User: The target is an NTP transferase domain-containing protein from an Acidimicrobiia bacterium.

Target sequence: MTAALIIDFDQSPEVSDLLSSAVDDAKAAGLSPIIVVGADGPVGDSVWLLEDESSGGEPLSALQAALDLLDRERAADDVVVIDAAHGADPEHIAALIELSAGSPVVVTKYRYARALPVLLDSAVWSAVMALEDSALFGWIDSHPNVVGEEWVASAPRDTPAL

Starting minibinder: HNLTPEELRAALREEVRAEFRRRMKPITREFFRIYMARGDTASDELQAWVARERAPVPRDHRAAMRRVN

In silico complex, binder last:
């Protein structure tokens, strides 16, 4: 089973509408469970709320807490990390999952930039949970042997602070 | 316009390849779990084998075999 992790990197007051849309994208892609970081996110079947211990805490810490939760509950075998502000095309998510058969990390790529969504297979969760200081994309750059790339035509504007 | 027999066979082959990838994913997950756990202690041979030229990627495994003559 492939989970979704939906994170609001901008902490925007308007994010609640964007969270609903991102949850709908994840559901349309068949992701389960769907983890939303924060106490006031949308709820429903297969939607888990992950409370941010540090209140507006670091996005990497939220990812690591979600991986720990998924592993403890044996709830998924991999996870797609989604930026709440942008969501993700369900067909693009399906392409990430397809590539994950050969690559335990699958990144979205536009030209030279790596972006979200990113798929992380359980094979790499221990390594990701050991990371510090927003090091995920740097770690990806240093591990090309475990990384696949799925290209998009439209720019994701920014690489998040992961 | 109707699909030609060749186009229909290509579509069926792609569906079979997709099913094969789906079935092989747990096997490649276990391989990469071992690869990640052995990190700095992995033998030079294992690390070289994971390099793109020698990695056991289920999708491309058969393609590598066709080069042998």
């Amino acid at each position: 089973m492939t989970a979704a992790l939906i994170i609001d990197f901008d902490q925007s007051p308007e994010v609640s509408d964007l969270l609903s849309s991102a949850v709908d994208d994840a559901k349309a892609a068949g992701l389960s469970p769907i983890i939303v970081v924060g106490a006031d996110g949308p709820v429903g079947d297969s939607v888990w709320l992950l409370e941010d211990e540090s209140s507006g805490g670091e996005p990497l810490s939220a990812l690591q807490a979600a991986l720990d939760l998924l592993d403890r509950e044996r709830a998924a075998d991999d996870v797609v990390v989604i930026d709440a502000a942008h969501g993700a095309d369900p067909e693009h998510i399906a392409a990430l999952i397809e590539l994950s058969a050969g690559s335990p990390v699958v990144v979205t790529k536009y030209r030279y930039a790596r972006a979200l969504p990113v798929l992380l297979d359980s094979a790499v969760w221990s390594a990701v949970m050991a990371l510090e200081d927003s090091a995920l994309f740097g770690w990806i750059d240093s591990h090309p042997n475990v990384v696949g790339e799925e290209w998009v035509a439209s720019a994701p504007r920014d690489t998040p602070a992961l | 316009h109707n699909l030609t027999p060749e186009e229909l066979r290509a579509a069926l082959r792609e569906e079979v390849r997709a099913e094969f990838r789906r079935r092989m994913k747990p096997i490649t997950r276990e391989f990469f779990r071992i690869y990640m756990a052995r990190g700095d202690t992995a033998s030079d041979e294992l690390q070289a084998w994971v390099a793109r030229e020698r990695a056991p990627v289920p999708r491309d495994h058969r393609a590598a075999m066709r080069r042998v003559n």

Advisor: Every structure and binding outcome here is predicted by computation, not measured.

User: The first trial makes E15A and R38G in the binder's first helix. What happens?

Advisor: Neither Glu15 nor Arg38 touches the target steadily. Computed binding goes up sharply, and both substitutions are kept. The new residues make no steady contact either, but the binder shifts: its Phe20 and Met24 now meet target Ala101, and its Arg21 reaches target Ile97, while its Lys25 and Arg29 lose some contacts. The benefit seems indirect and cannot be assigned to either substitution.

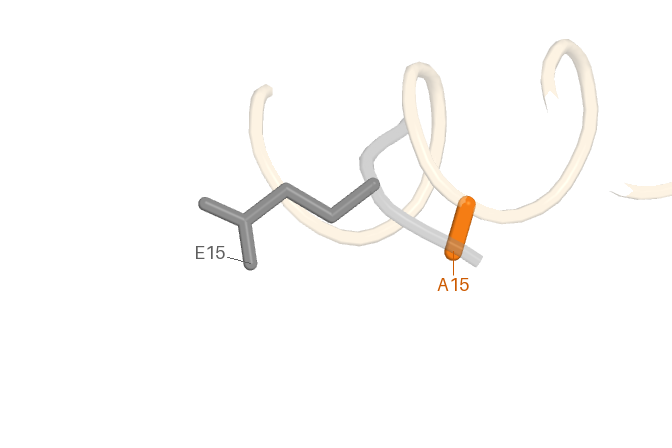
E15A, with the old binder overlaid on the new pose, the old side chain gray and the new orange; target residues, blue in close-ups, are too distant to appear. Each close-up shows one of several predicted models, with close polar atoms joined by dashes; some don't hold up in repeat predictions, and the text doesn't count them.

User: What about D44P in the second helix?

Advisor: Binder Asp44 has no steady target partner. The variant is inferior by the score and is dropped. Pro44 has no partner either, though the pose moves. Proline may alter the helix backbone, but the contacts offer no explanation.

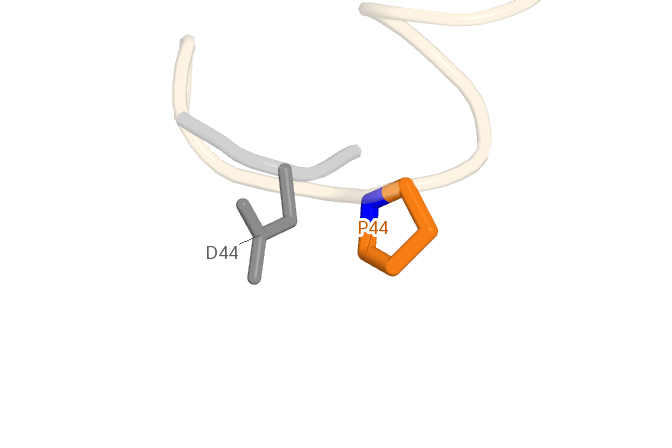
D44P, with the old binder overlaid on the new pose and no target residue nearby.

User: And F31I with F32I, in the first helix?

Advisor: Binder Phe31 rests on target Val146, and its neighbor Phe32 covers target Pro104, Ala123, Val124, Trp139 and Val146. Computed binding goes down, so both phenylalanines stay. Ile31 has no steady contact, Ile32 misses Val124 and Trp139, and binder Tyr35 loses its hydrogen bond to target His143. Isoleucine is hydrophobic too, but probably too short to span this patch.

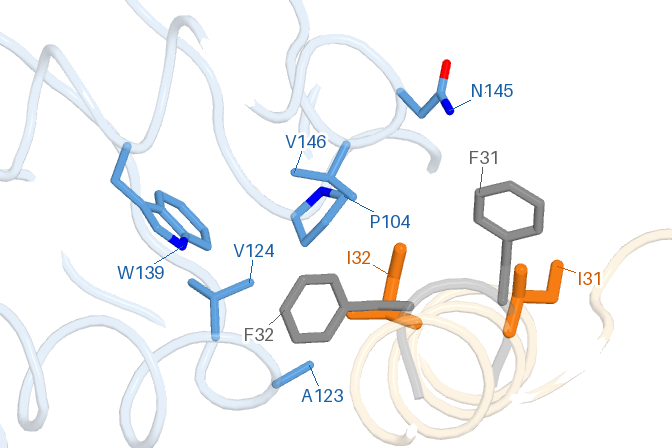
F31I and F32I beside target Pro104, Ala123, Val124, Trp139 and Val146.

User: How do E45R, P58K and H61S fare?

Advisor: All three sit in the binder's second helix, without steady target contacts. The result is superior by the score and becomes the best design so far. The new residues also stay off the target. Removing a proline may steady the helix, though nothing isolates that substitution.

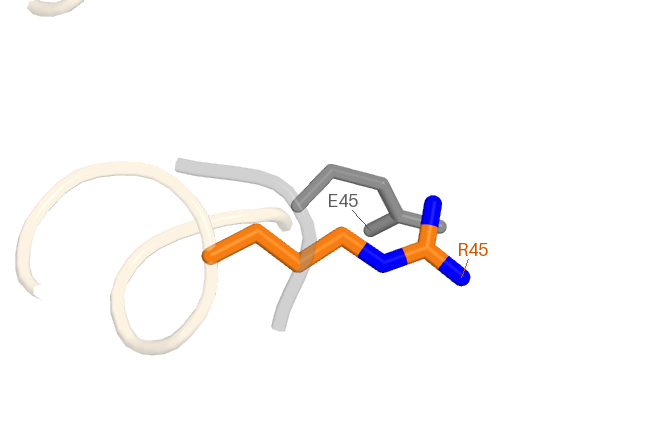
E45R, with no target residue close enough to draw.

User: What does K25E do?

Advisor: Lys25, in the binder's first helix, forms salt bridges with target Asp78 and Asp121 and a hydrogen bond with target Ser100. Computed binding goes down steeply, and Lys25 stays. The variant cannot be placed reliably on the target, plausibly because the two aspartates repel glutamate.

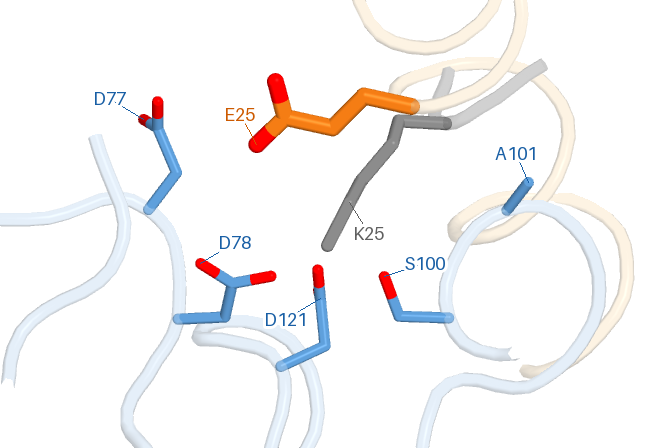
K25E overlaid on the earlier pose, near target Asp78, Ser100 and Asp121.

User: And R21A, one helical turn earlier?

Advisor: Binder Arg21 lies against target Ile97, Glu98 and Ala101, forming a salt bridge with Glu98. By the score, alanine is inferior, and it is not kept. It only grazes Ala101, and binder Arg17 loses touch with Glu98. Both arginine's length and its charge likely help here.

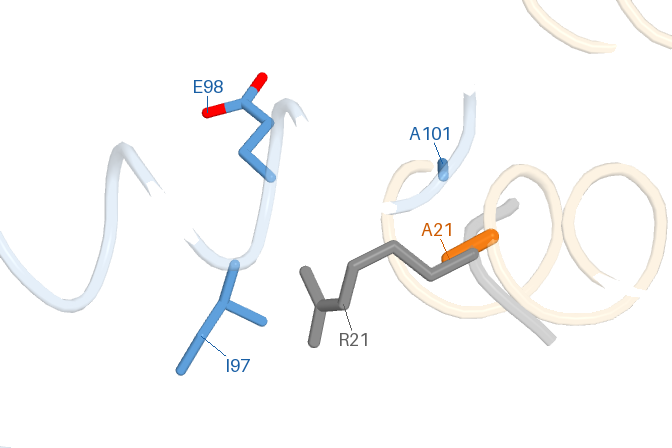
R21A beside target Ile97, Glu98 and Ala101.

User: What comes of F31D?

Advisor: Binder Phe31 leans on target Val146. This variant is far inferior by the score and is discarded. No dependable pose emerges, perhaps because a short, charged side chain is costly to bury against valine.

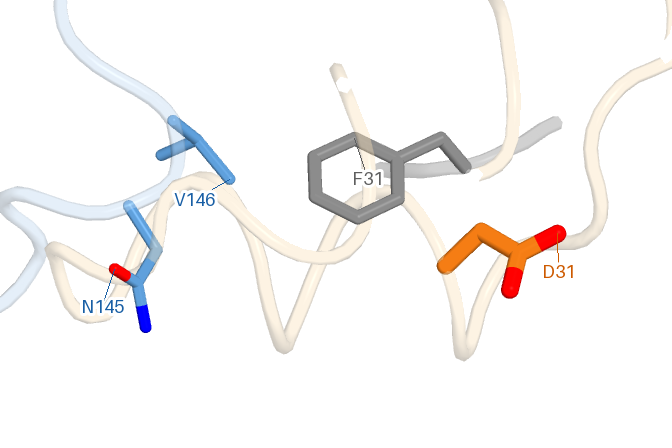
F31D overlaid on the earlier pose, near target Asn145 and Val146.

User: How about D40G, in the loop between the binder's helices?

Advisor: Asp40 makes no lasting target contact. Computed binding goes up, and D40G joins the best design so far. Gly40 brushes target His143, and binder Ala42 now settles against target Asn145. Glycine's backbone freedom may let the loop approach more closely.

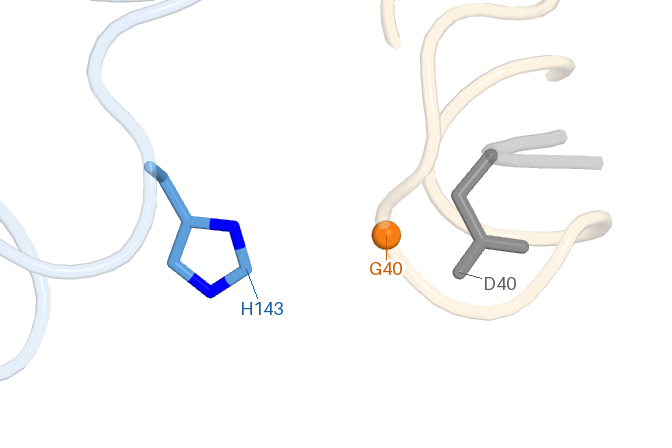
D40G near target His143, with the old binder overlaid on the new pose.

User: What happens with M24V, F32L and M36L together?

Advisor: In the binder's first helix, Met24 contacts target Ala101, Phe32 covers the hydrophobic patch around target Val124, and Met36 skims target His143. Computed binding goes far down, and none is kept. There is no trustworthy pose to inspect. All three replacements are hydrophobic, which suggests that shape matters too.

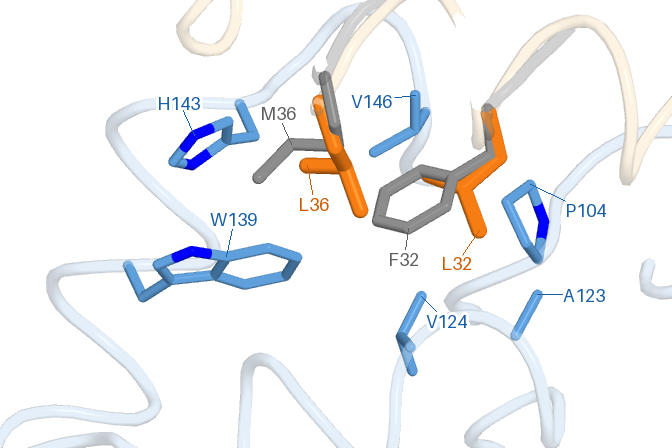
F32L and M36L with target Pro104, Val124, Trp139 and His143.

User: And F31W, F32S and M36A?

Advisor: The binder's two phenylalanines share target Val146, with Phe32 covering the rest of the patch, while Met36 lightly touches target His143. The combination is much inferior by the score and is set aside. Its placement is uncertain. Small, polar serine could leave the patch uncovered, but this trial cannot separate the three effects.

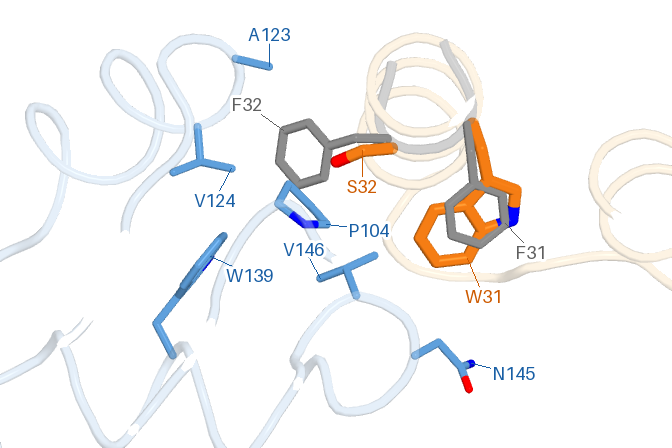
F32S and F31W overlaid on the earlier pose, near target Pro104, Trp139 and Val146.

User: What does R21Y give?

Advisor: Binder Arg21 pairs with target Glu98 and lies along Ile97 and Ala101. Computed binding goes down, so arginine remains. Tyr21 keeps the packing on Ile97 and Ala101 and adds hydrogen bonds to target Asp78 and Ser100. These apparently fail to make up for Glu98, which loses both the salt bridge and its contact with binder Arg17.

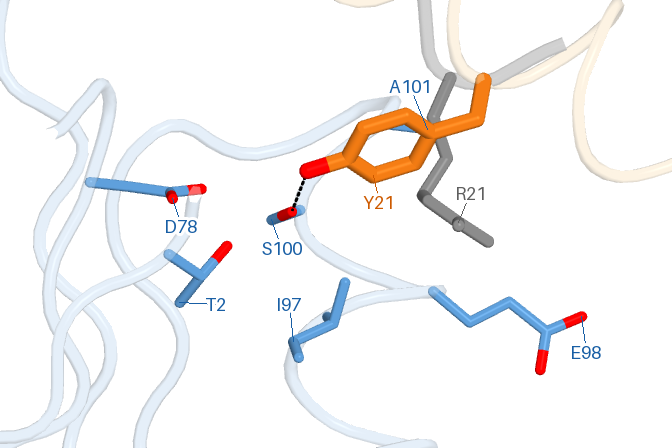
R21Y among target Asp78, Ile97, Glu98, Ser100 and Ala101.

User: How does R21G do alongside F31L?

Advisor: Binder Arg21 engages the target helix bearing Glu98, and binder Phe31 meets target Val146. The pair proves far inferior by the score and is dropped. The binder adopts a different pose, with Gly21 scarcely reaching target Ala101 and Leu31 lacking a steady partner. Weakening two separate footholds may be what lets it move.

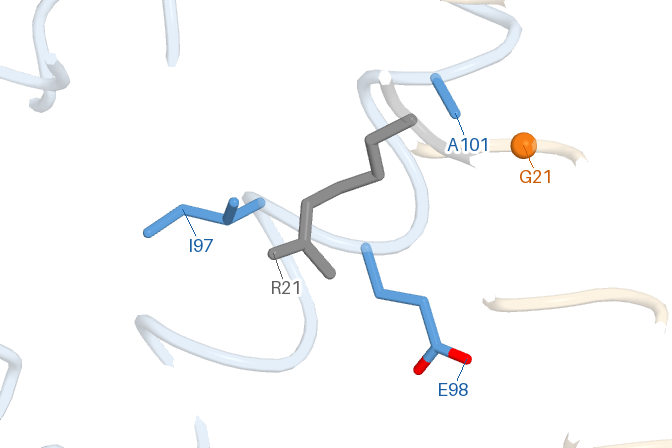
R21G beside target Ile97, Glu98 and Ala101.

User: What about G40A with R54L?

Advisor: Binder Gly40 grazes target His143, while Arg54, in the second helix, hydrogen-bonds to the backbone of target Gly102. Computed binding goes down a long way, and neither is adopted. Both contacts vanish. Binder Thr28 and Arg29 gain contacts, but Arg17, Phe20 and Arg21 lose some. Leucine's side chain cannot donate that hydrogen bond, and alanine may restrict the loop; either could be responsible.

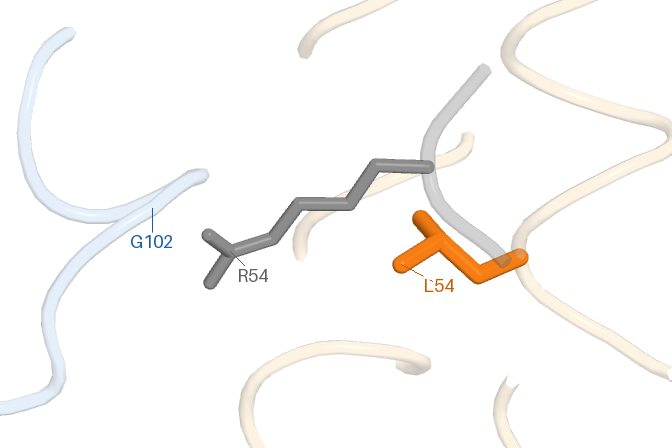
R54L beside target Gly102.

User: And F31W by itself?

Advisor: Binder Phe31 has only target Val146 as a partner. Computed binding is about unchanged, and the best design so far retains Phe31. Trp31 keeps Val146 and adds target Asn145, so a larger ring seems tolerated. That points to F32S, M36A or both in the earlier trial containing F31W.

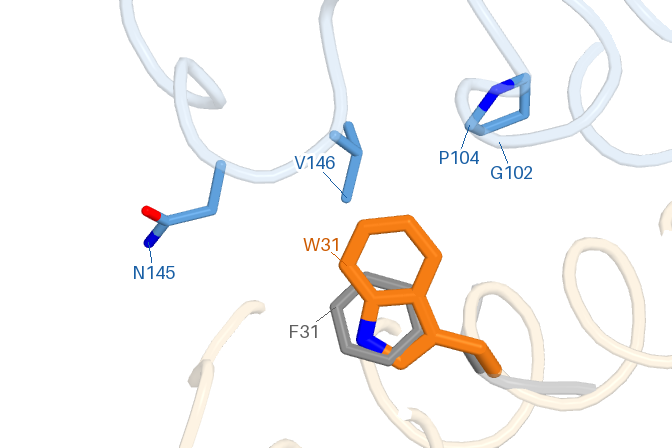
F31W with target Gly102, Pro104, Asn145 and Val146.

User: What follows from R21K plus F32L?

Advisor: Binder Arg21 bridges to target Glu98, and binder Phe32 reaches across the patch to target Trp139. By the score this variant is greatly inferior, so it is rejected. Lys21 loses Glu98 and Leu32 loses Trp139, though their other partners remain. Preserving charge and hydrophobicity is apparently not enough without the same reach and shape.

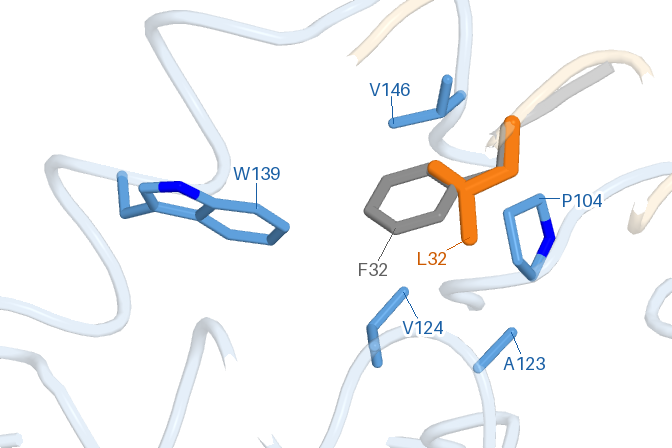
F32L against target Pro104, Ala123, Val124, Trp139 and Val146.

User: How do R21I, R29Y and F32I turn out?

Advisor: Binder Arg21 pairs with target Glu98, and Phe32 fills the patch. Between them, Arg29 forms a salt bridge with target Asp121, touches target Ala123 and hydrogen-bonds to the backbone of target Asp77. Computed binding goes down heavily, and all three are discarded. The pose is unreliable, possibly because two positive charges facing acidic residues disappear along with the ring.

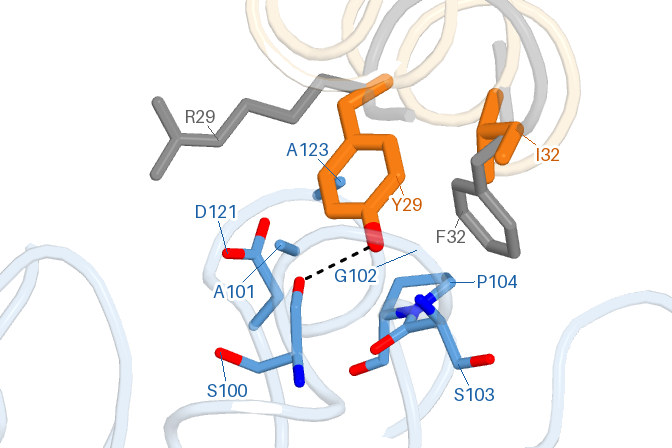
R29Y and F32I near target Pro104, Asp121 and Ala123.

User: What of F31A, F32V and Y35E?

Advisor: Beside the two phenylalanines on the patch, binder Tyr35 rests on target His143 and Val146, hydrogen-bonding to the histidine. The variant is far inferior by the score and is not retained. Ala31 has no steady contact, Val32 keeps only target Pro104 and Ala123, and Glu35 hydrogen-bonds to target Asn145, which binder Ala42 leaves. Binder Met36 gains target Trp139, but that seems little compensation for three aromatic rings.

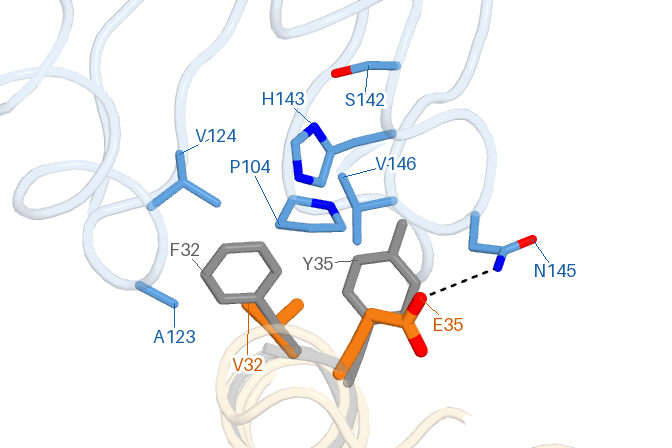
F32V and Y35E near target Pro104, Ala123, His143 and Asn145.

User: And F31V with Y35T?

Advisor: Binder Phe31 and Tyr35 both touch target Val146, and Tyr35 also bonds to target His143. Computed binding goes down, leaving the best design so far in place. Val31 makes no steady contact, Thr35 keeps only Val146, and binder Ala42 loses target Asn145. Threonine has a hydroxyl too, but is presumably too short to reach His143.

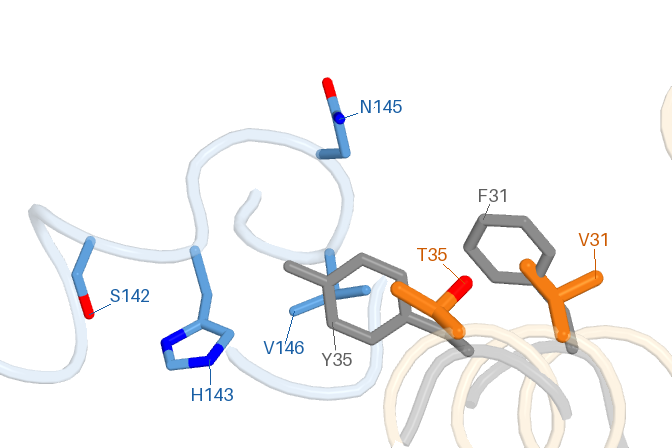
Y35T and F31V beside target Ser142, His143, Asn145 and Val146.

User: Which design is best overall?

Advisor: It carries E15A, R38G, D40G, E45R, P58K and H61S. It is far superior to the start by the score, and its interface is predicted with confidence.

Final sequence: HNLTPEELRAALREAVRAEFRRRMKPITREFFRIYMAGGGTASDRLQAWVARERAPVKRDSRAAMRRVN

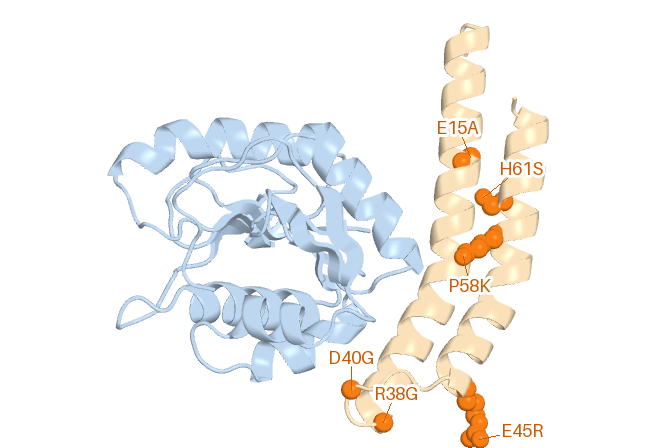
The whole final complex, with the target pale blue, the binder pale orange and side chains that differ from the start as orange spheres.

User: What does this target want from a binder?

Advisor: The predictions favor a helix with a positively charged stretch followed by an aromatic one. Binder Arg21 pairs with target Glu98, Lys25 with target Asp78 and Asp121, and Arg29 with Asp121. Further along, binder position 31 suits phenylalanine or tryptophan against target Val146, Phe32 spans the hydrophobic patch out to target Trp139, and Tyr35 bonds to target His143. Glycine is favored at binder position 40, and Arg54 adds a bond to the target's backbone. The evidence for Arg29, Phe32, Tyr35 and Arg54 is less direct, since they change only in combinations.

The predictions disfavor acidic residues at binder positions 25 and 31, replacing Arg21, and shrinking the aromatic side chains, even to other hydrophobic ones. The computed gains all come from positions that had no steady target contact, with the charged and aromatic residues of the interface left intact.